Researcher: The target is a bacterial peroxiredoxin, with this sequence: MEKWVLQVMTGENWEHVLMMVKQNLERVDLKVVALGKAVVPLFAPGKVRQAMEEAVANGLNLEICTVSMEGAGLSGAELPKGATAQPGLVAISEARQQGYTYFVVA

The starting binder is this minibinder: MSKKELINLLDLLEDAIEQMVQVLDDFVEDVKKNGKVTPESIKETLKKIKIHLDFIEMFESYLIREFEKQ

In silico complex, binder last:
Amino acid sequence: MEKWVLQVMTGENWEHVLMMVKQNLERVDLKVVALGKAVVPLFAPGKVRQAMEEAVANGLNLEICTVSMEGAGLSGAELPKGATAQPGLVAISEARQQGYTYFVVA
Amino acid sequence: MSKKELINLLDLLEDAIEQMVQVLDDFVEDVKKNGKVTPESIKETLKKIKIHLDFIEMFESYLIREFEKQ
Repeated sequence: MEKWVLQVMTGENWEHVLMMVKQNLERVDLKVVALGKAVVPLFAPGKVRQAMEEAVANGLNLEICTVSMEGAGLSGAELPKGATAQPGLVAISEARQQGYTYFVVA
Repeated sequence: MSKKELINLLDLLEDAIEQMVQVLDDFVEDVKKNGKVTPESIKETLKKIKIHLDFIEMFESYLIREFEKQ
């Protein structure tokens, strides 16, 4: 089974990310790491947070960059259900050491 | 931070830079094949590069913070 880690840096790309998840979650061990301004929509009620919580319930590994949360004033905010948080660079580096192929969503 | 962790982060930085260079290479190849450059195509390419540059800047901030803890 292929293993992918997707780096998501901008809120503009969440629709594209959700399409990639829908198309691949059954066949790919899939990790999404949200960094930069992409973290913000995950903490607001809305379609992005809801869809990502559903994806996590279906096996997606969602990690959110704590450094980016601090920069957005979201320290201590409640994570999307089932998500984890750590420095995004560490999350991506650890995934690569576990054999995940690194993709930047741009 | 351990030596191994630092090497792994630097390997990630190299990969991120290579993917950023690939964005430019893809743009150059498109210009060679199609011969057309528009303001829109330049803006799109530079927007993608900025995403990579923002990520690369995070390495500086993160590494400085980690070394200041030691």

Modeller: Every structure and every change in binding described here is a prediction, and none is a measurement.

Researcher: What happens when the binder's second helix gets isoleucine 51 to serine and histidine 52 to tyrosine?

Modeller: Predicted binding is much weaker. Ile51 rests against the target's Met9 and Ala106, whereas the small, polar serine only grazes Met9. Tyr52 keeps the histidine's contact with target Val104, so lost hydrophobic contact at 51 is the likelier cause.

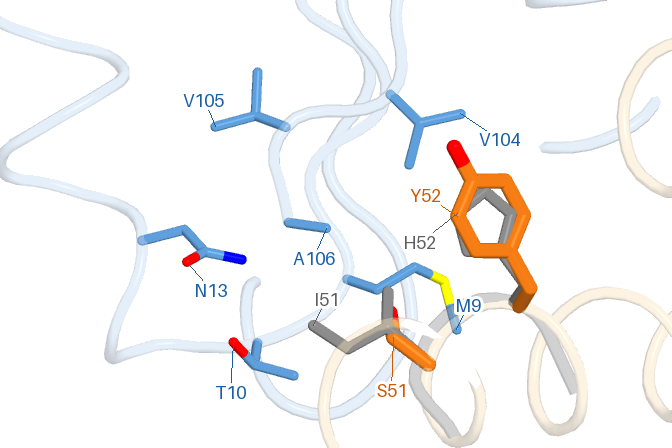
Isoleucine 51 to serine and histidine 52 to tyrosine near target Met9, Val104 and Ala106, with old side chains gray, new ones orange and target residues blue. Each close-up shows one of several predicted models, with close polar atoms joined by dashes; a bond that most other predictions lack is treated as absent in the text.

Researcher: How about leucine 12 to phenylalanine with aspartate 54 to methionine?

Modeller: That is a large predicted loss, and the binder cannot be placed reliably. Leu12, on the first helix, nestles among the target's Ile92, Ser93, Arg96 and Tyr102, while Asp54 just brushes target Met9. A ring may crowd the leucine's site, though the methionine could also contribute.

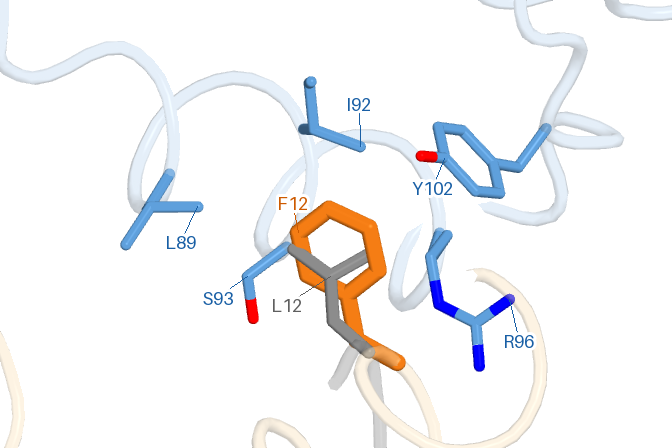
Leucine 12 to phenylalanine beside target Ile92, Ser93, Arg96 and Tyr102.

Researcher: And leucine 12 to phenylalanine with leucine 9 to tyrosine?

Modeller: This variant scores below the parent sequence. Phe12 keeps the leucine's partners and adds target Leu89, while position 9 shifts from Leu89 to target Ser93. The binder's Asp11 gains a salt bridge to target Arg96, but its Phe55 and Tyr62 lose contacts. Perhaps the added bulk unsettles the second helix.

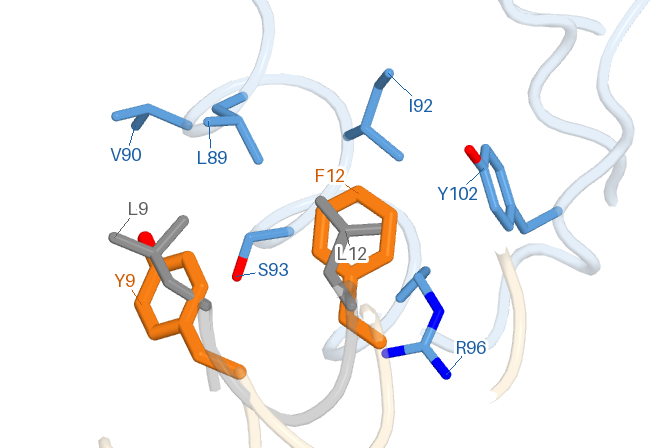
Leucine 12 to phenylalanine and leucine 9 to tyrosine near target Leu89, Ser93 and Tyr102.

Researcher: What of phenylalanine 55 to aspartate and phenylalanine 59 to isoleucine?

Modeller: They are predicted to diminish binding sharply, leaving no dependable model of the complex. In the parent sequence, Phe55 covers the target's Gln7, Met9, Leu35, Leu89 and Ile92, and Phe59 also meets Leu89. Burying a charge in this mostly hydrophobic patch is probably costly.

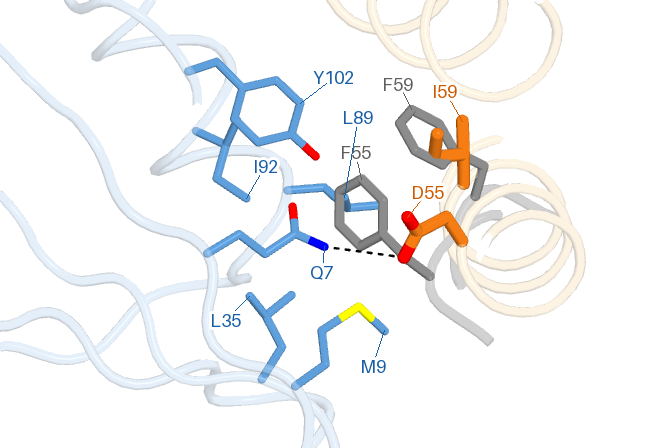
Phenylalanine 55 to aspartate and phenylalanine 59 to isoleucine near target Met9, Leu35 and Leu89.

Researcher: Suppose we take asparagine 8 to aspartate and arginine 65 to valine.

Modeller: Predicted binding is about the same, so the parent sequence stays. Asp8 touches target Gln97 as the similarly shaped asparagine does. Valine gives up Arg65's salt bridge to target Glu70, suggesting that the bridge is dispensable, unless the aspartate compensates.

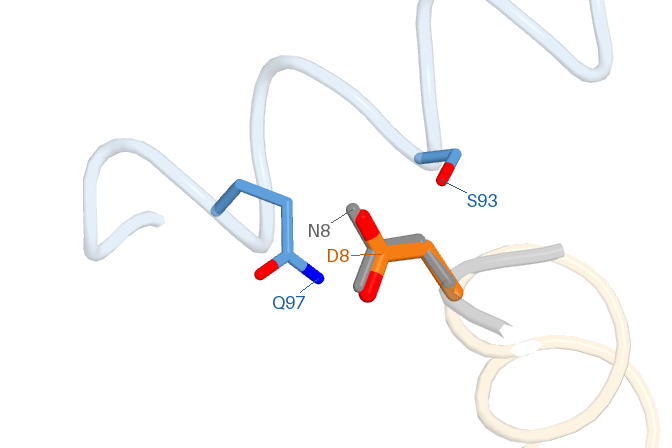
Asparagine 8 to aspartate beside target Ser93 and Gln97.

Researcher: What do leucine 12 to alanine and phenylalanine 59 to leucine do?

Modeller: The variant scores far below the parent sequence, with its placement uncertain. Alanine would leave much of Leu12's space between target Ile92 and Tyr102 empty, and position 59 also shrinks beside target Leu89. With the phenylalanine variants, this hints that leucine is a good size for position 12.

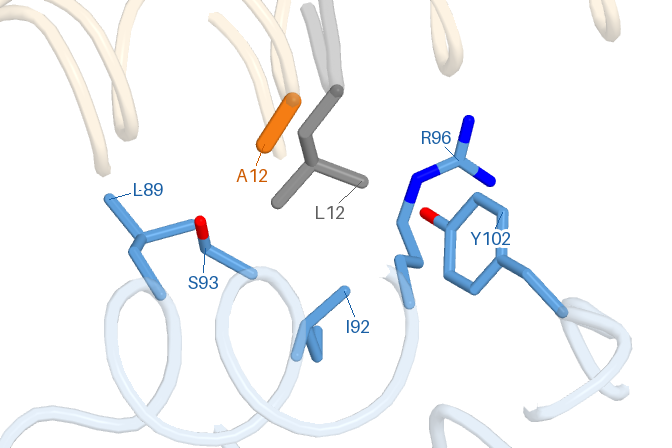
Leucine 12 to alanine among target Leu89, Ile92, Arg96 and Tyr102.

Researcher: And leucine 9 to glutamate with arginine 65 to aspartate?

Modeller: This is expected to be a much weaker binder, with no clear position on the target. Glutamate would put a charge where Leu9 meets target Leu89, and aspartate could turn the attraction to target Glu70 into repulsion. Either might account for it.

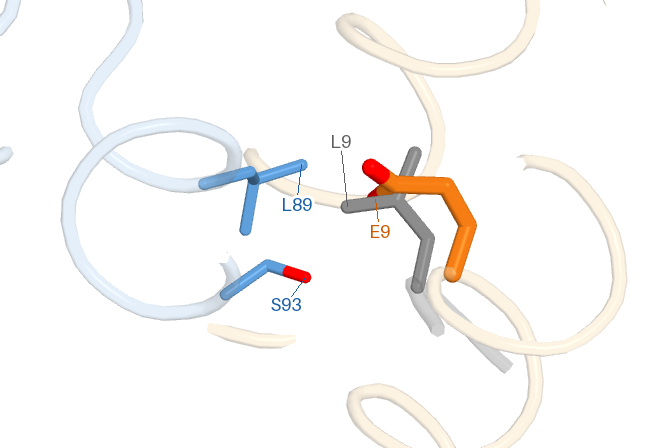
Leucine 9 to glutamate near target Leu89 and Ser93, with the variant superimposed on the parent sequence's pose.

Researcher: How do lysine 47 to glutamate and arginine 65 to methionine fare?

Modeller: They bring a predicted loss. The salt bridges from Lys47 to target Glu12 and from Arg65 to target Glu70 both vanish, and neither replacement holds a contact. Since the valine variant tolerates losing Arg65, a negative charge near target Glu12 is the stronger suspect.

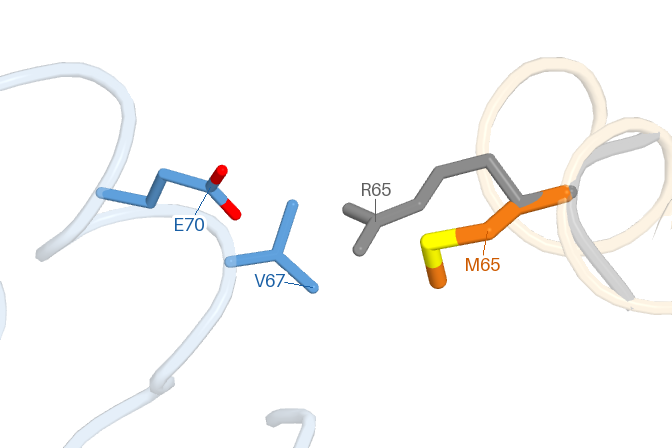
Arginine 65 to methionine near target Val67 and Glu70.

Researcher: What about lysine 47 to methionine and phenylalanine 59 to isoleucine?

Modeller: Predicted binding is far weaker, and the modelled arrangement is unreliable. Methionine cannot form the salt bridge to target Glu12, and isoleucine replaces a ring lying against target Leu89. Its branching near the backbone also suits helices less well than leucine's shape, but the edits' effects cannot be separated.

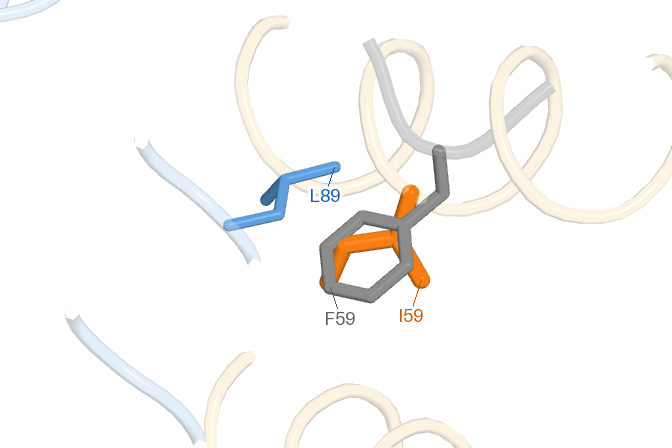
Phenylalanine 59 to isoleucine beside target Leu89.

Researcher: And lysine 47 to arginine with histidine 52 to phenylalanine?

Modeller: These are predicted to boost binding, and the variant becomes the parent sequence. Phe52 offers target Val104 a more hydrophobic ring than histidine, which plausibly helps. Arg47 stays positive but trades the salt bridge for glancing contact with target Glu12, Asn13 and Ala106. The binder's Gln19 and Phe55 also shed some contacts, so the explanation is incomplete.

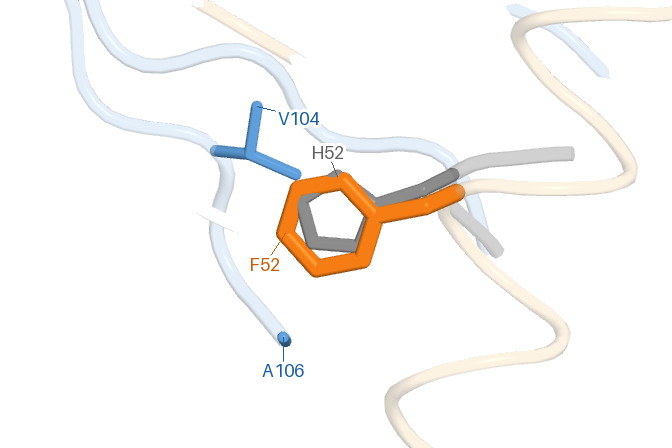
Histidine 52 to phenylalanine beside target Val104 and Ala106.

Researcher: What follows from phenylalanine 59 to serine and phenylalanine 67 to leucine?

Modeller: A predicted gain, and both edits carry forward. Ser59 still touches target Leu89, while neither residue at binder position 67 engages the target consistently. The contacts don't explain the gain, though a large hydrophobic residue at 59 appears unnecessary here.

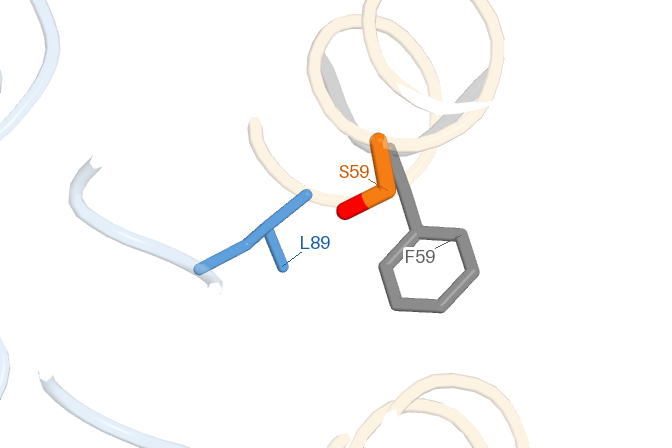
Phenylalanine 59 to serine beside target Leu89.

Researcher: How about aspartate 15 to glutamate and isoleucine 51 to threonine?

Modeller: The variant scores far below the new parent sequence. Glu15 stays against target Tyr102 but loses the salt bridge to target Arg96, despite having the same charge. Thr51 retains target Met9 but loses Thr10 and Ala106, echoing the serine variant. Both length at 15 and hydrophobic bulk at 51 may matter.

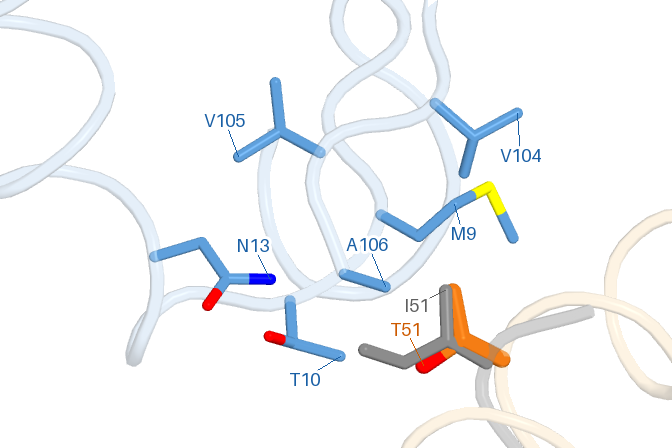
Isoleucine 51 to threonine near target Met9, Thr10 and Ala106.

Researcher: And alanine 16 to phenylalanine with phenylalanine 55 to valine?

Modeller: Predicted binding is much weaker. Position 16 extends from target Tyr102 to reach Gln7, Met9 and Val104 too, while Val55 keeps target Met9 and Leu35 but loses Gln7 and Leu89. The binder's Ile51 and Tyr62 also lose contacts. A ring on the first helix seems a poor substitute for the one at 55.

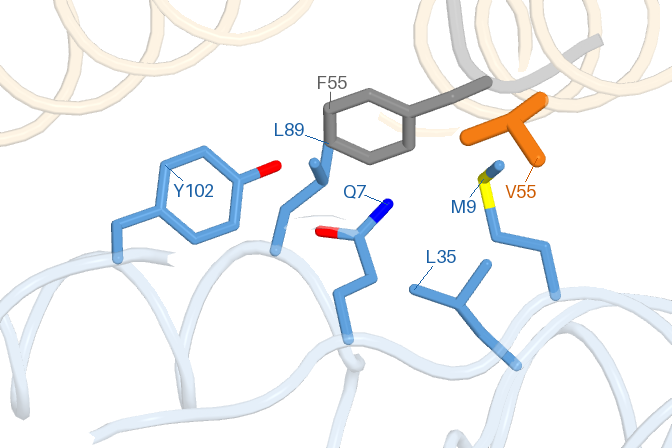
Phenylalanine 55 to valine near target Gln7, Met9, Leu35 and Leu89.

Researcher: What do leucine 9 to phenylalanine and glutamate 14 to arginine give?

Modeller: Essentially unchanged predicted binding, so neither is kept. Phe9 adds target Val90 and Ser93 to the Leu89 contact, and the binder's Asp11 forms a salt bridge with target Arg96. Position 14 has no lasting target partner either way. Extra contacts need not bring a predicted gain.

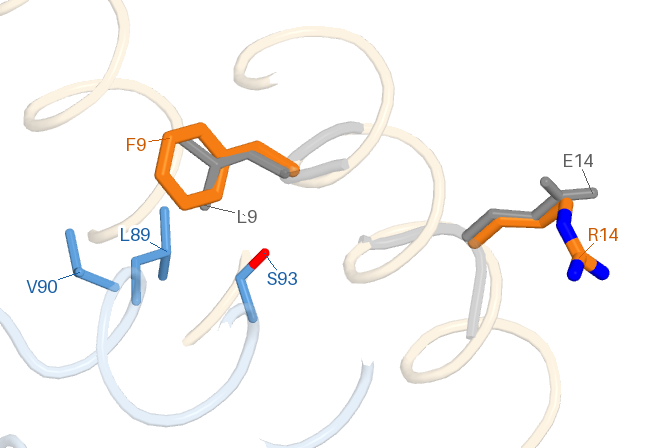
Leucine 9 to phenylalanine and glutamate 14 to arginine, shown with target Leu89, Val90 and Ser93.

Researcher: What if phenylalanine 55 to tyrosine comes with tyrosine 62 to tryptophan?

Modeller: That is a large predicted loss, with no trustworthy docking. Tyr55 would bring a hydroxyl into the patch around target Met9, Leu35 and Leu89. Tryptophan may be too big where Tyr62 lies against target Val67, Pro87, Leu89 and Val90. Being aromatic is apparently not enough for at least one of these sites.

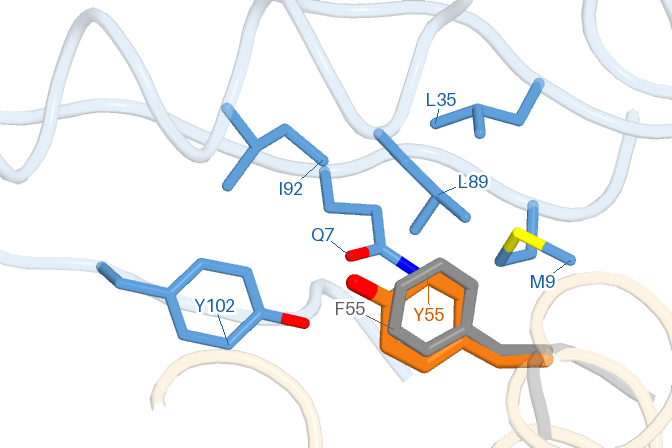
Phenylalanine 55 to tyrosine among target Gln7, Met9, Leu35 and Leu89.

Researcher: And phenylalanine 52 to leucine with arginine 65 to tyrosine?

Modeller: They are predicted to diminish binding greatly. Leu52 keeps target Val104 but misses Ala106, which Phe52 reaches in the current parent sequence. Tyr65 loses the bridge to target Glu70. Given the valine variant's tolerance of that, the missing ring at 52 may matter more, though these small contact changes hardly explain the size of the drop.

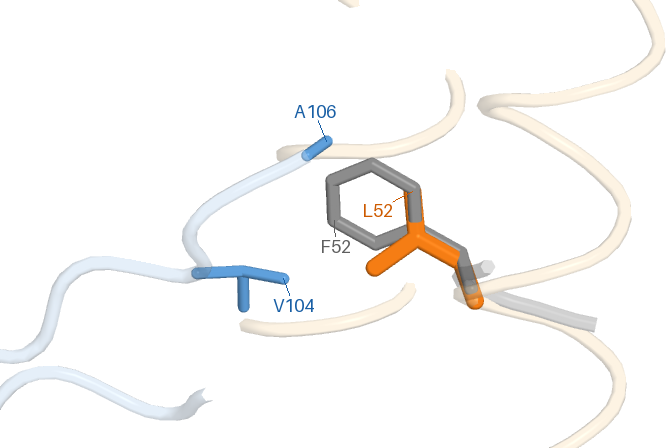
Phenylalanine 52 to leucine beside target Val104 and Ala106.

Researcher: How do tyrosine 62 to proline and arginine 65 to isoleucine fare?

Modeller: The result is expected to be a far weaker binder, and its position is unresolved. Proline removes the ring lying over target Pro87 and Leu89 and, lacking a backbone amide hydrogen, probably disrupts the second helix. Isoleucine also cannot pair with target Glu70.

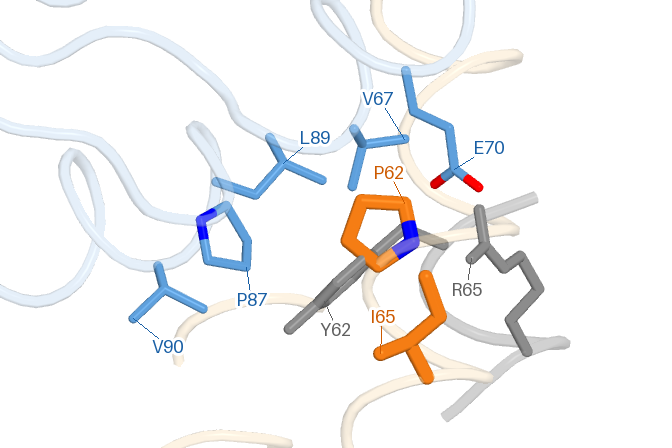
Tyrosine 62 to proline and arginine 65 to isoleucine near target Val67, Glu70, Pro87 and Leu89.

Researcher: What about leucine 46 to methionine and methionine 58 to phenylalanine?

Modeller: Predicted binding is stronger, making this the parent sequence. Met58 touches target Leu35 and Gly36, whereas Phe58 keeps Leu35 and reaches target Cys65 and Val67. The ring plausibly covers this hydrophobic surface better, although the binder's Ser59 loses touch with target Leu89. Position 46 stays off the interface, but an indirect contribution is possible.

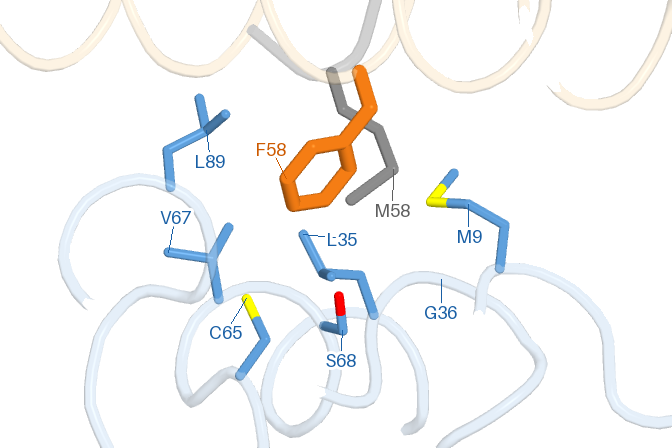
Methionine 58 to phenylalanine near target Leu35, Gly36, Cys65 and Val67.

Researcher: And lysine 33 to glutamate with asparagine 34 to serine?

Modeller: The variant scores about level with the parent sequence and is not kept. Both positions lie on the first helix, away from the target before and after, which probably explains why even a charge reversal matters little.

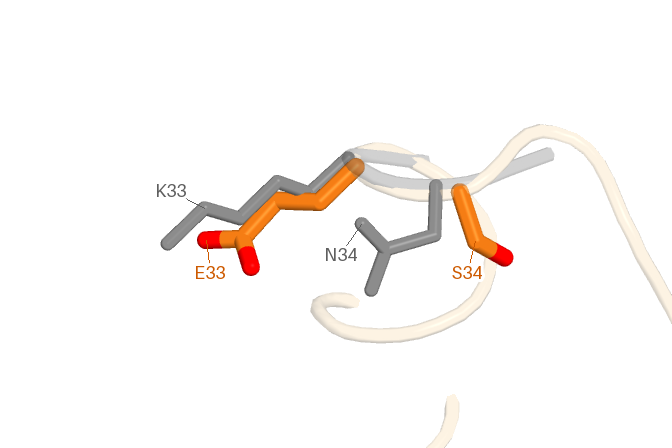
Lysine 33 to glutamate and asparagine 34 to serine, with no target residue near enough to show.

Researcher: Which design comes out best overall?

Modeller: The one carrying Met46, Arg47, Phe52, Phe58, Ser59 and Leu67. Its predicted binding is far stronger than the starting binder's, and its interface is modelled with confidence. Its sequence is: MSKKELINLLDLLEDAIEQMVQVLDDFVEDVKKNGKVTPESIKETMRKIKIFLDFIEFSESYLIRELEKQ

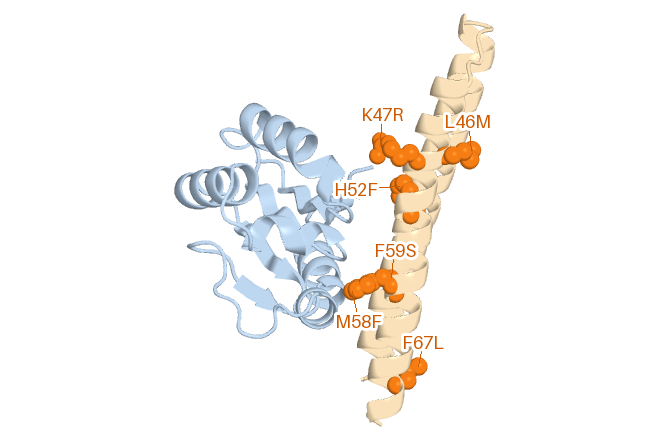
The final complex, with the target pale blue, the binder pale orange and side chains that differ from the start as orange spheres.

Researcher: So what does this target want from a binder?

Modeller: The predictions favor a closely fitted hydrophobic face, though paired edits leave each residue's share uncertain. On the binder's second helix, that means Ile51 against target Met9 and Ala106, Phe52 against target Val104, Phe55 over target Gln7, Met9 and Leu89, Phe58 against target Leu35, Cys65 and Val67, and Tyr62 over target Pro87 and Leu89. Position 59 can be small.

On the first helix, they favor leucine at 12, between target Ile92 and Tyr102, leucine or phenylalanine at 9, and a small residue at 16. The best design also retains Asp15's salt bridge to target Arg96 and Gln19's hydrogen bonds to the backbone of target Tyr102 and Val104. A positive residue at binder position 47 seems preferable, while Arg65's salt bridge looks less essential.

The predictions argue against charges on the hydrophobic face, small polar residues at 51, resizing 12 or 55, and proline within the second helix.